An arginine-rich surface poses a chemical problem for a binder: its charges are well solvated, so covering them is costly unless something replaces the water. The target here was large ribosomal subunit protein bL17 from the Terrabacteria group, where helices display several arginines beside a glutamate and some nonpolar residues. All structures and binding changes were computed rather than measured, and reflect how a predictive model judged each variant's interface.

Target sequence: MLGAVTRKLNRDTGERKALFRDLVGALILNGRVETTVARAKETKKIADRLVDLALRGDLHARRQVRRLLTDDRVVRRLFAEVAPKFQKGRGGYTRIVRTRARRGDAAEMAIIELLA

Starting 70-residue minibinder: MPKEDAEEILSLLKAIKNAANKIEERVKLLKKGGPSKEDEKKYKDQIVTFTRGIIITAEFIIEIVEKNMQ

The two are predicted to dock like this:
Amino acid sequence: MLGAVTRKLNRDTGERKALFRDLVGALILNGRVETTVARAKETKKIADRLVDLALRGDLHARRQVRRLLTDDRVVRRLFAEVAPKFQKGRGGYTRIVRTRARRGDAAEMAIIELLA
Amino acid sequence: MPKEDAEEILSLLKAIKNAANKIEERVKLLKKGGPSKEDEKKYKDQIVTFTRGIIITAEFIIEIVEKNMQ
């Protein structure tokens, strides 16, 4: 019983990490992505940190970004096209806009988007 | 070279041009005189950021070209 439940939860944890890598990648490539409010909040934390790292632009920052983002084109777009639109140290390079507020079992949806 | 790589190199070159234009704009603002001390520092910090962006973008282009030469 507990072993089977634990195994499922470990799989879901790995799928969760892949989900956020994909969400952040889509945000960088497309400038926006729709998801739940809870996922958008986590995506914002990750994306804001990645932009901060890209604004440093040194080798250490590149290595840190590549630990999170595995697609080279996403990394290149972050450094070359996305980060230069922002000012260093500003923070808050993304915004979350709720698209619907609903009570019940349905999760609230939101759009997360790059501010530039 | 694959078309996708050529398209990415073109995009990266355009990013370099855009950053260079932004640098030139800030230099012109600094040369005019008149910015506040706070704005002067901001423009200088932006120039540094854009310069670093050009360097790393050029490195990305070099990597793509070198990969395609092997």
């Amino acid at each position: 019983m507990l072993g089977a439940v634990t195994r499922k939860l470990n799989r879901d944890t790995g799928e969760r990490k892949a989900l956020f890598r994909d969400l952040v990648g889509a945000l960088i490539l497309n400038g926006r992505v729709e998801t739940t409010v809870a996922r958008a909040k986590e995506t914002k934390k990750i994306a804001d940190r990645l932009v901060d790292l890209a604004l440093r632009g040194d080798l250490h920052a590149r290595r840190q970004v590549r630990r999170l983002l595995t697609d080279d084109r996403v990394v290149r777009r972050l450094f070359a096209e996305v980060a230069p639109k922002f000012q260093k140290g500003r923070g808050g390079y993304t915004r979350i806009v709720r698209t619907r507020a609903r009570r019940g079992d349905a999760a609230e949806m939101a759009i997360i988007e790059l501010l530039a | 070279m694959p078309k996708e790589d050529a398209e990415e190199i073109l995009s990266l070159l355009k990013a370099i041009k855009n950053a260079a234009n932004k640098i030139e704009e800030r230099v012109k603002l600094l040369k005019k005189g008149g910015p506040s001390k706070e704005d002067e520092k901001k423009y200088k910090d932006q120039i540094v950021t854009f310069t670093r962006g050009i360097i790393i973008t050029a490195e990305f282009i070099i990597e793509i070209v070198e990969k395609n030469m092997q």

The binder initially used two helices. On helix 1, E8 formed a salt bridge with target R76, S11 hydrogen-bonded to E81, and A15 lay against A80. On helix 2, E59 and E63 paired with target R62, while I56, T57, F60 and I64 covered R62, R76, F79 and A80. Each mutant was compared with the template, the best design up to that point.

## Mutant 1: R52K

R52K, on helix 2, was predicted to bind worse. The arginine had only grazed target R56, whereas the lysine lay near target K88. Repulsion between those positive charges may explain the loss.

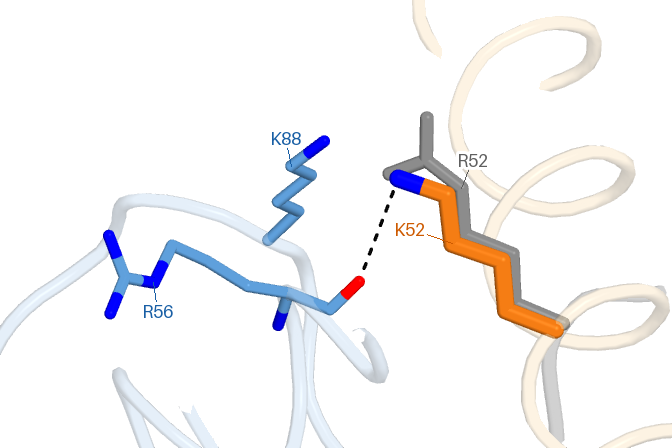
R52K beside target R56 and K88, with the old side chain gray, the new one orange and target residues blue. These views use one predicted model apiece and draw its polar contacts as dashes; the text follows the consensus of the predictions, so the two can differ.

## Mutant 2: F60M

F60M, also on helix 2, brought a large predicted loss. The phenylalanine had rested against target R62, R76 and F79. With methionine, the binder could not be placed reliably, so there were no trustworthy contacts to explain the result.

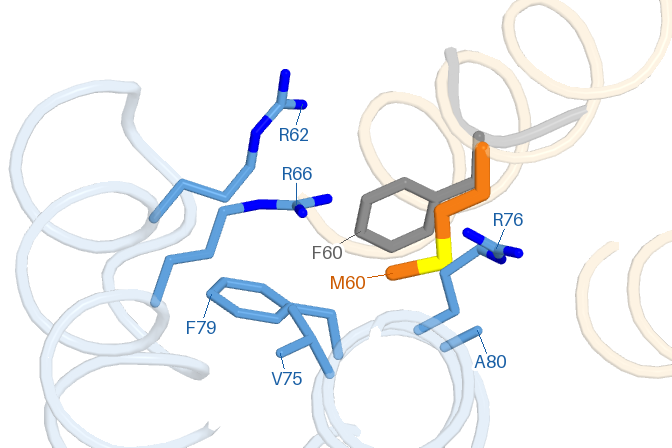
F60M laid onto the earlier design's pose, with target R62, R76 and F79.

## Mutant 3: A19M

The predicted effect of A19M, on helix 1, was positive. Alanine had made no consistent contact, but methionine reached target P84, and binder L12 also settled against R76. A longer nonpolar side chain probably helped by covering the proline ring. This mutant became the template.

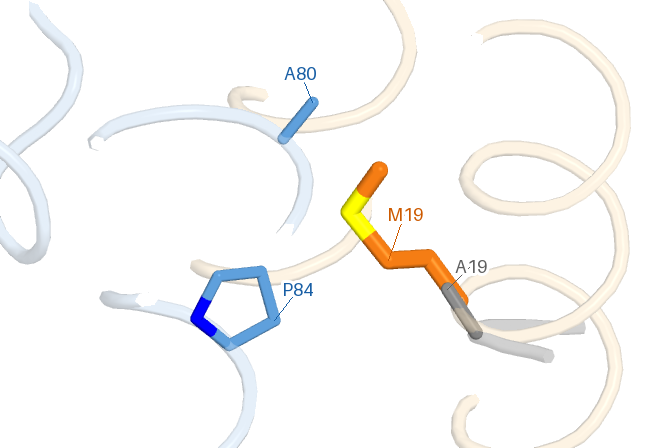
A19M with target A80 and P84.

## Mutant 4: E8M

E8M, on helix 1, was predicted to bind far worse. Glutamate had both leaned on target R76 and formed a salt bridge with it, while the mutant had no dependable pose. Methionine offers similar length without charge, suggesting that the charge mattered.

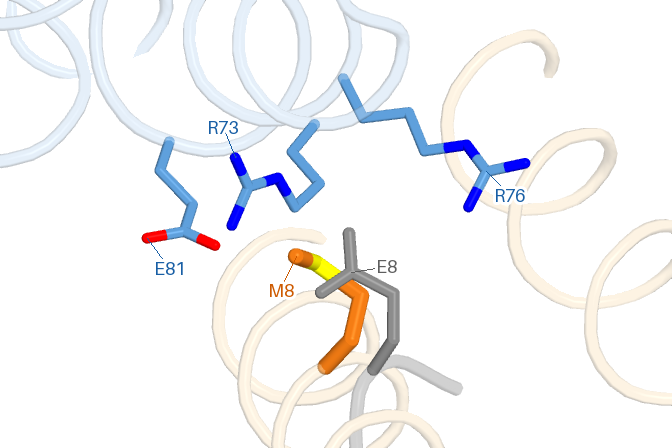
E8M with target R73, R76 and E81.

## Mutant 5: S11R

S11R, on helix 1, produced a large predicted gain. Serine's hydrogen bond to target E81 gave way to a salt bridge, and the arginine packed against both E81 and R77. Binder E8 also gained a salt bridge to R77. This network apparently outweighed the closeness of two positive charges, binder R11 and target R77. The mutation joined A19M in the template.

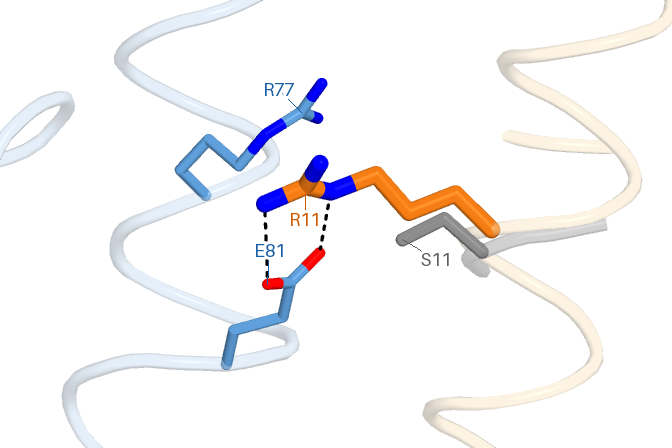
S11R with target R77 and E81.

## Mutant 6: A15V

For A15V, on helix 1, the predicted effect was strongly negative. Valine kept alanine's contact with target A80 and added E81. However, binder E8 lost its bridge to R77, R11 stopped packing on E81, and L12 left R76. The branched nonpolar group may have disturbed its neighbors' fit.

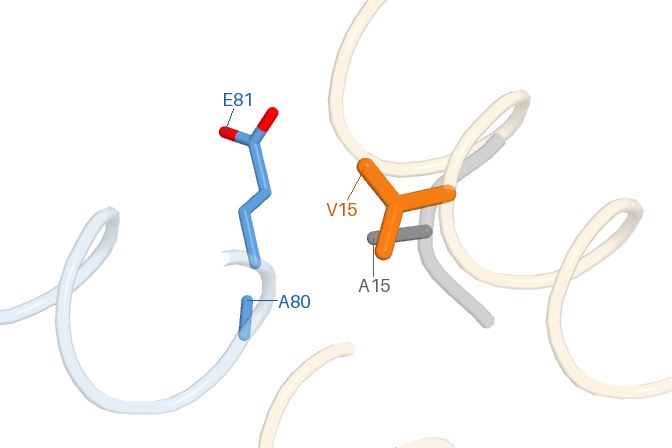
A15V with target A80 and E81.

## Mutant 7: A15L

A15L likewise gave a large predicted loss. Leucine touched target E81 instead of A80. Binder R11 shifted from R77 toward the equally positive R76, and E8 lost its bridge to R77. As with valine, a greasy group against the glutamate seemed to unsettle the charged network.

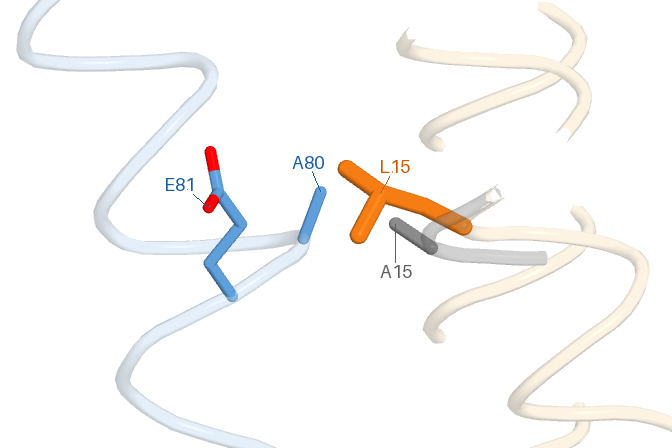
A15L with target A80 and E81.

## Mutant 8: R11T

R11T was predicted to bind worse. Threonine only brushed target R77 and E81, giving up arginine's packing and salt bridge. Like the original serine, it presumably lacked the reach and charge to engage them fully.

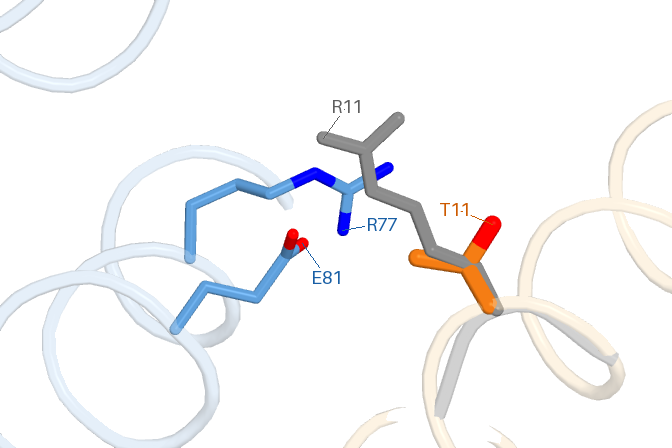
R11T with target R77 and E81.

## Mutant 9: E8P

A large predicted loss followed E8P. The salt bridges to target R76 and R77 vanished, proline scarcely met R76, and binder R11 no longer packed on R77. Proline can distort a helix, but the missing negative charge was the feature it shared with methionine.

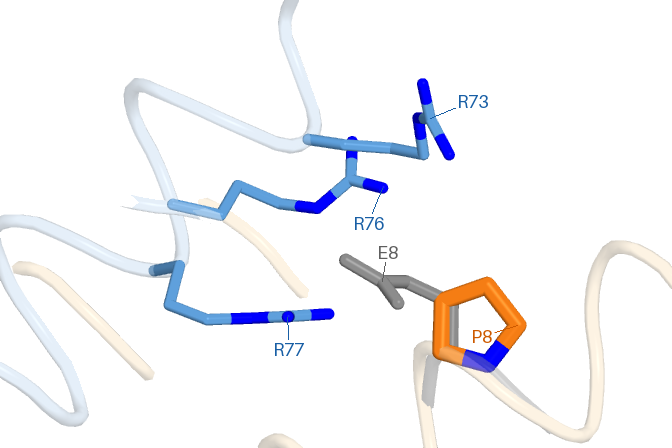
E8P with target R73, R76 and R77.

## Mutant 10: R52K

R52K, now on the template carrying A19M+S11R, left predicted binding about the same. Arginine and lysine each hydrogen-bonded to the backbone of target R56, and the earlier approach to K88 did not appear. The mutation's effect evidently depended on its setting. The template kept arginine.

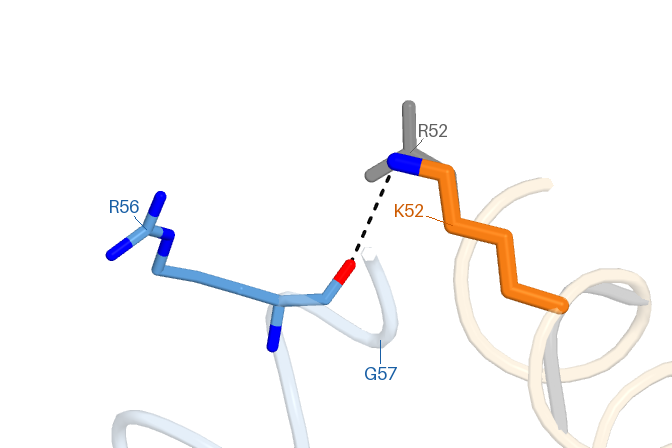
R52K with target R56 and G57.

## Mutant 11: I56T

The predicted effect of I56T, on helix 2, was neutral. Threonine preserved the contacts with target R62 and F79 and added a hydrogen bond to the G57 backbone. That bond may only have repaid the cost of removing water from the hydroxyl. Isoleucine stayed.

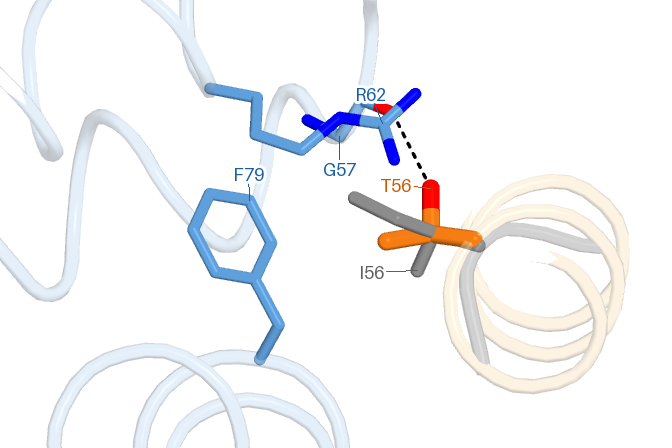
I56T with target G57, R62 and F79.

## Mutant 12: G53L

G53L, on helix 2, yielded a predicted gain. Glycine had no regular partner, whereas leucine nestled against target F79 and P84. Binder Q46 and R52 picked up contacts with Q87 and G57, respectively, although binder K22 lost a hydrogen bond to the P84 backbone. Leucine probably filled a nonpolar gap, and it also favors helices more than glycine does. The mutation was carried forward.

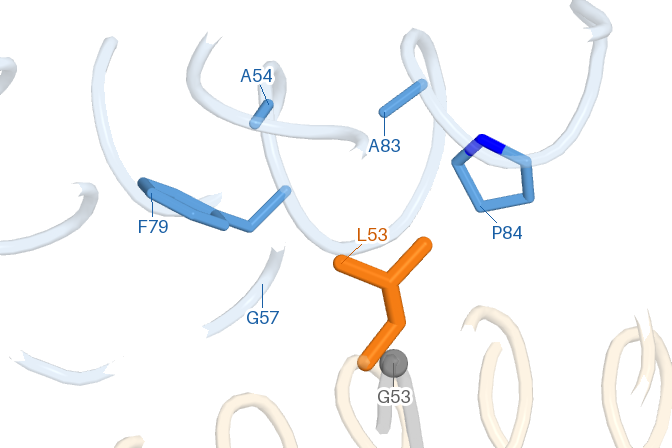
G53L with target F79, P84 and nearby residues.

## Mutant 13: Q46M

Q46M, on helix 2, made little difference to predicted binding. Both side chains lay against Q87 in a target loop, so this contact did not seem to need glutamine's amide. The template was unchanged.

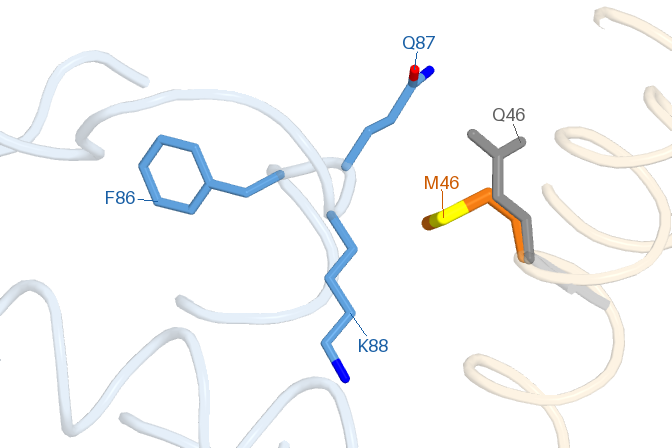
Q46M with target F86, Q87 and K88.

## Mutant 14: E8D

E8D was predicted to bind about as well as the template, which retained glutamate. The shorter aspartate stopped packing on target R76 but kept that salt bridge, and paired with R73 in place of R77. Alongside the methionine and proline results, this suggested that charge mattered more than length.

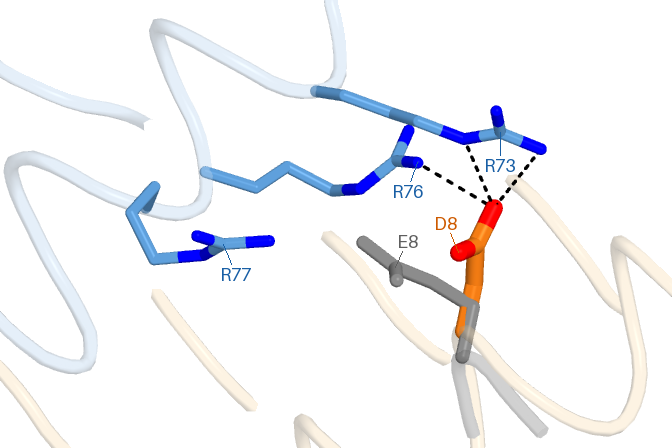
E8D with target R73, R76 and R77.

## Mutant 15: I64V

I64V, on helix 2, brought neither a predicted gain nor a loss and was not kept. Valine made only marginal contact with target R76, where isoleucine had packed, and binder E8 lost its bridge to R77. Neither interaction appeared essential here.

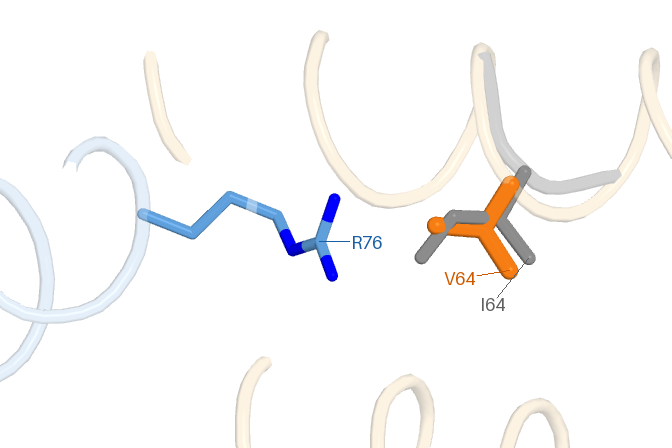
I64V with target R76.

## Mutant 16: F60L

With F60L, predicted binding held roughly steady. Phenylalanine had touched target R62, V75, R76 and F79. Leucine retained only R76, while binder I56 gained contact with R62, perhaps compensating. Phenylalanine remained in the template.

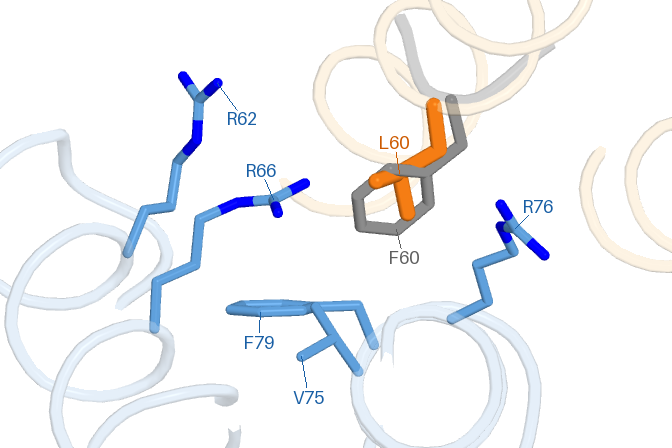
F60L with target R62, V75, R76 and F79.

## Mutant 17: A15D

A15D had no appreciable predicted effect and was not adopted. Aspartate kept the contact with target A80 but sat near the like-charged E81. Binder E8 lost its bridge to R77, and R11 stopped packing on R77 and E81. Similar disruptions had accompanied the valine and leucine losses, so contacts alone did not explain this tolerance. Aspartate's polarity or the newer template may have contributed.

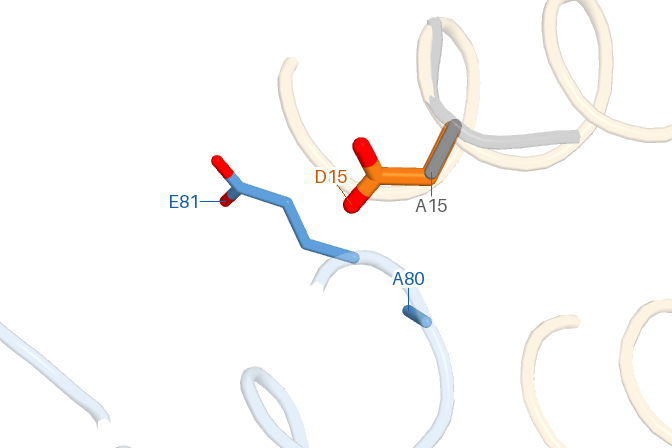
A15D with target A80 and E81.

## Mutant 18: F60S

Predicted binding was essentially unchanged by F60S, and the template stood. Of phenylalanine's four partners, serine kept only target R76, while binder I56 gained D58 and R62. The ring was thus dispensable in this template. F60M had been tested before the three retained mutations, which may have reduced reliance on this position.

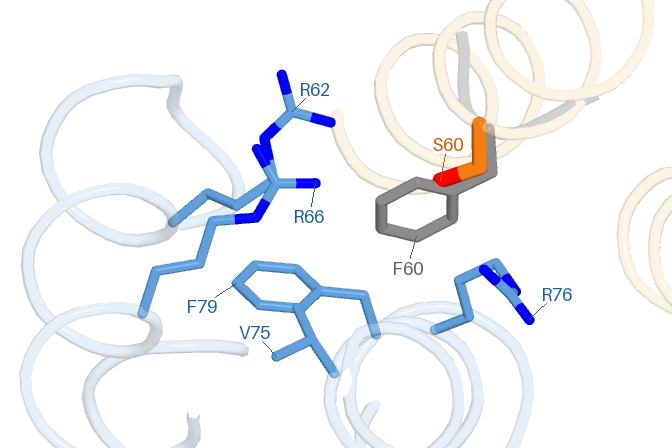
F60S with target R62, V75, R76 and F79.

## What the target wants

The best design carried S11R+A19M+G53L. It had a confidently modelled interface and was predicted to bind far better than the start.

Final sequence: MPKEDAEEILRLLKAIKNMANKIEERVKLLKKGGPSKEDEKKYKDQIVTFTRLIIITAEFIIEIVEKNMQ

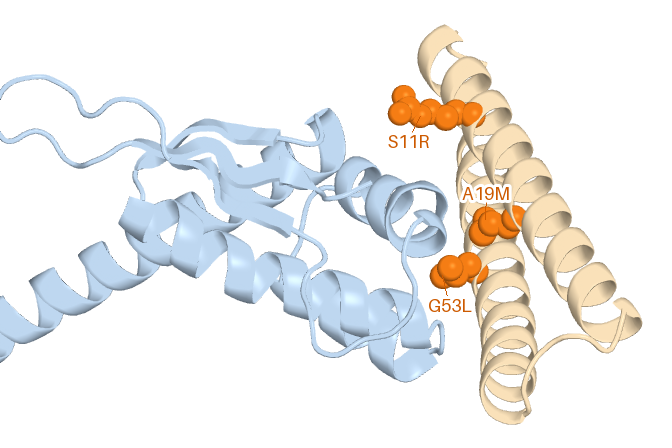
The final complex, with the target pale blue, the binder pale orange and the side chains that differ from the start as orange spheres.

The predictions favored complementary charges along helix 1: an acid at binder position 8 facing target R76, and an arginine at 11 reaching E81. They also favored sizable nonpolar side chains, methionine at 19 and leucine at 53, over the patch formed by target P84 and F79. Binder E59 and E63 paired with R62 in both the starting and final designs, but their importance was not tested.

Positions 46, 52, 56, 60 and 64 tolerated the substitutions tried on later templates, although R52K and F60M had been predicted losses in the starting design. Alanine suited position 15, opposite target A80, and aspartate was tolerated there. The predictions argued against valine or leucine at 15, a short neutral side chain at 11, and removing the negative charge at 8.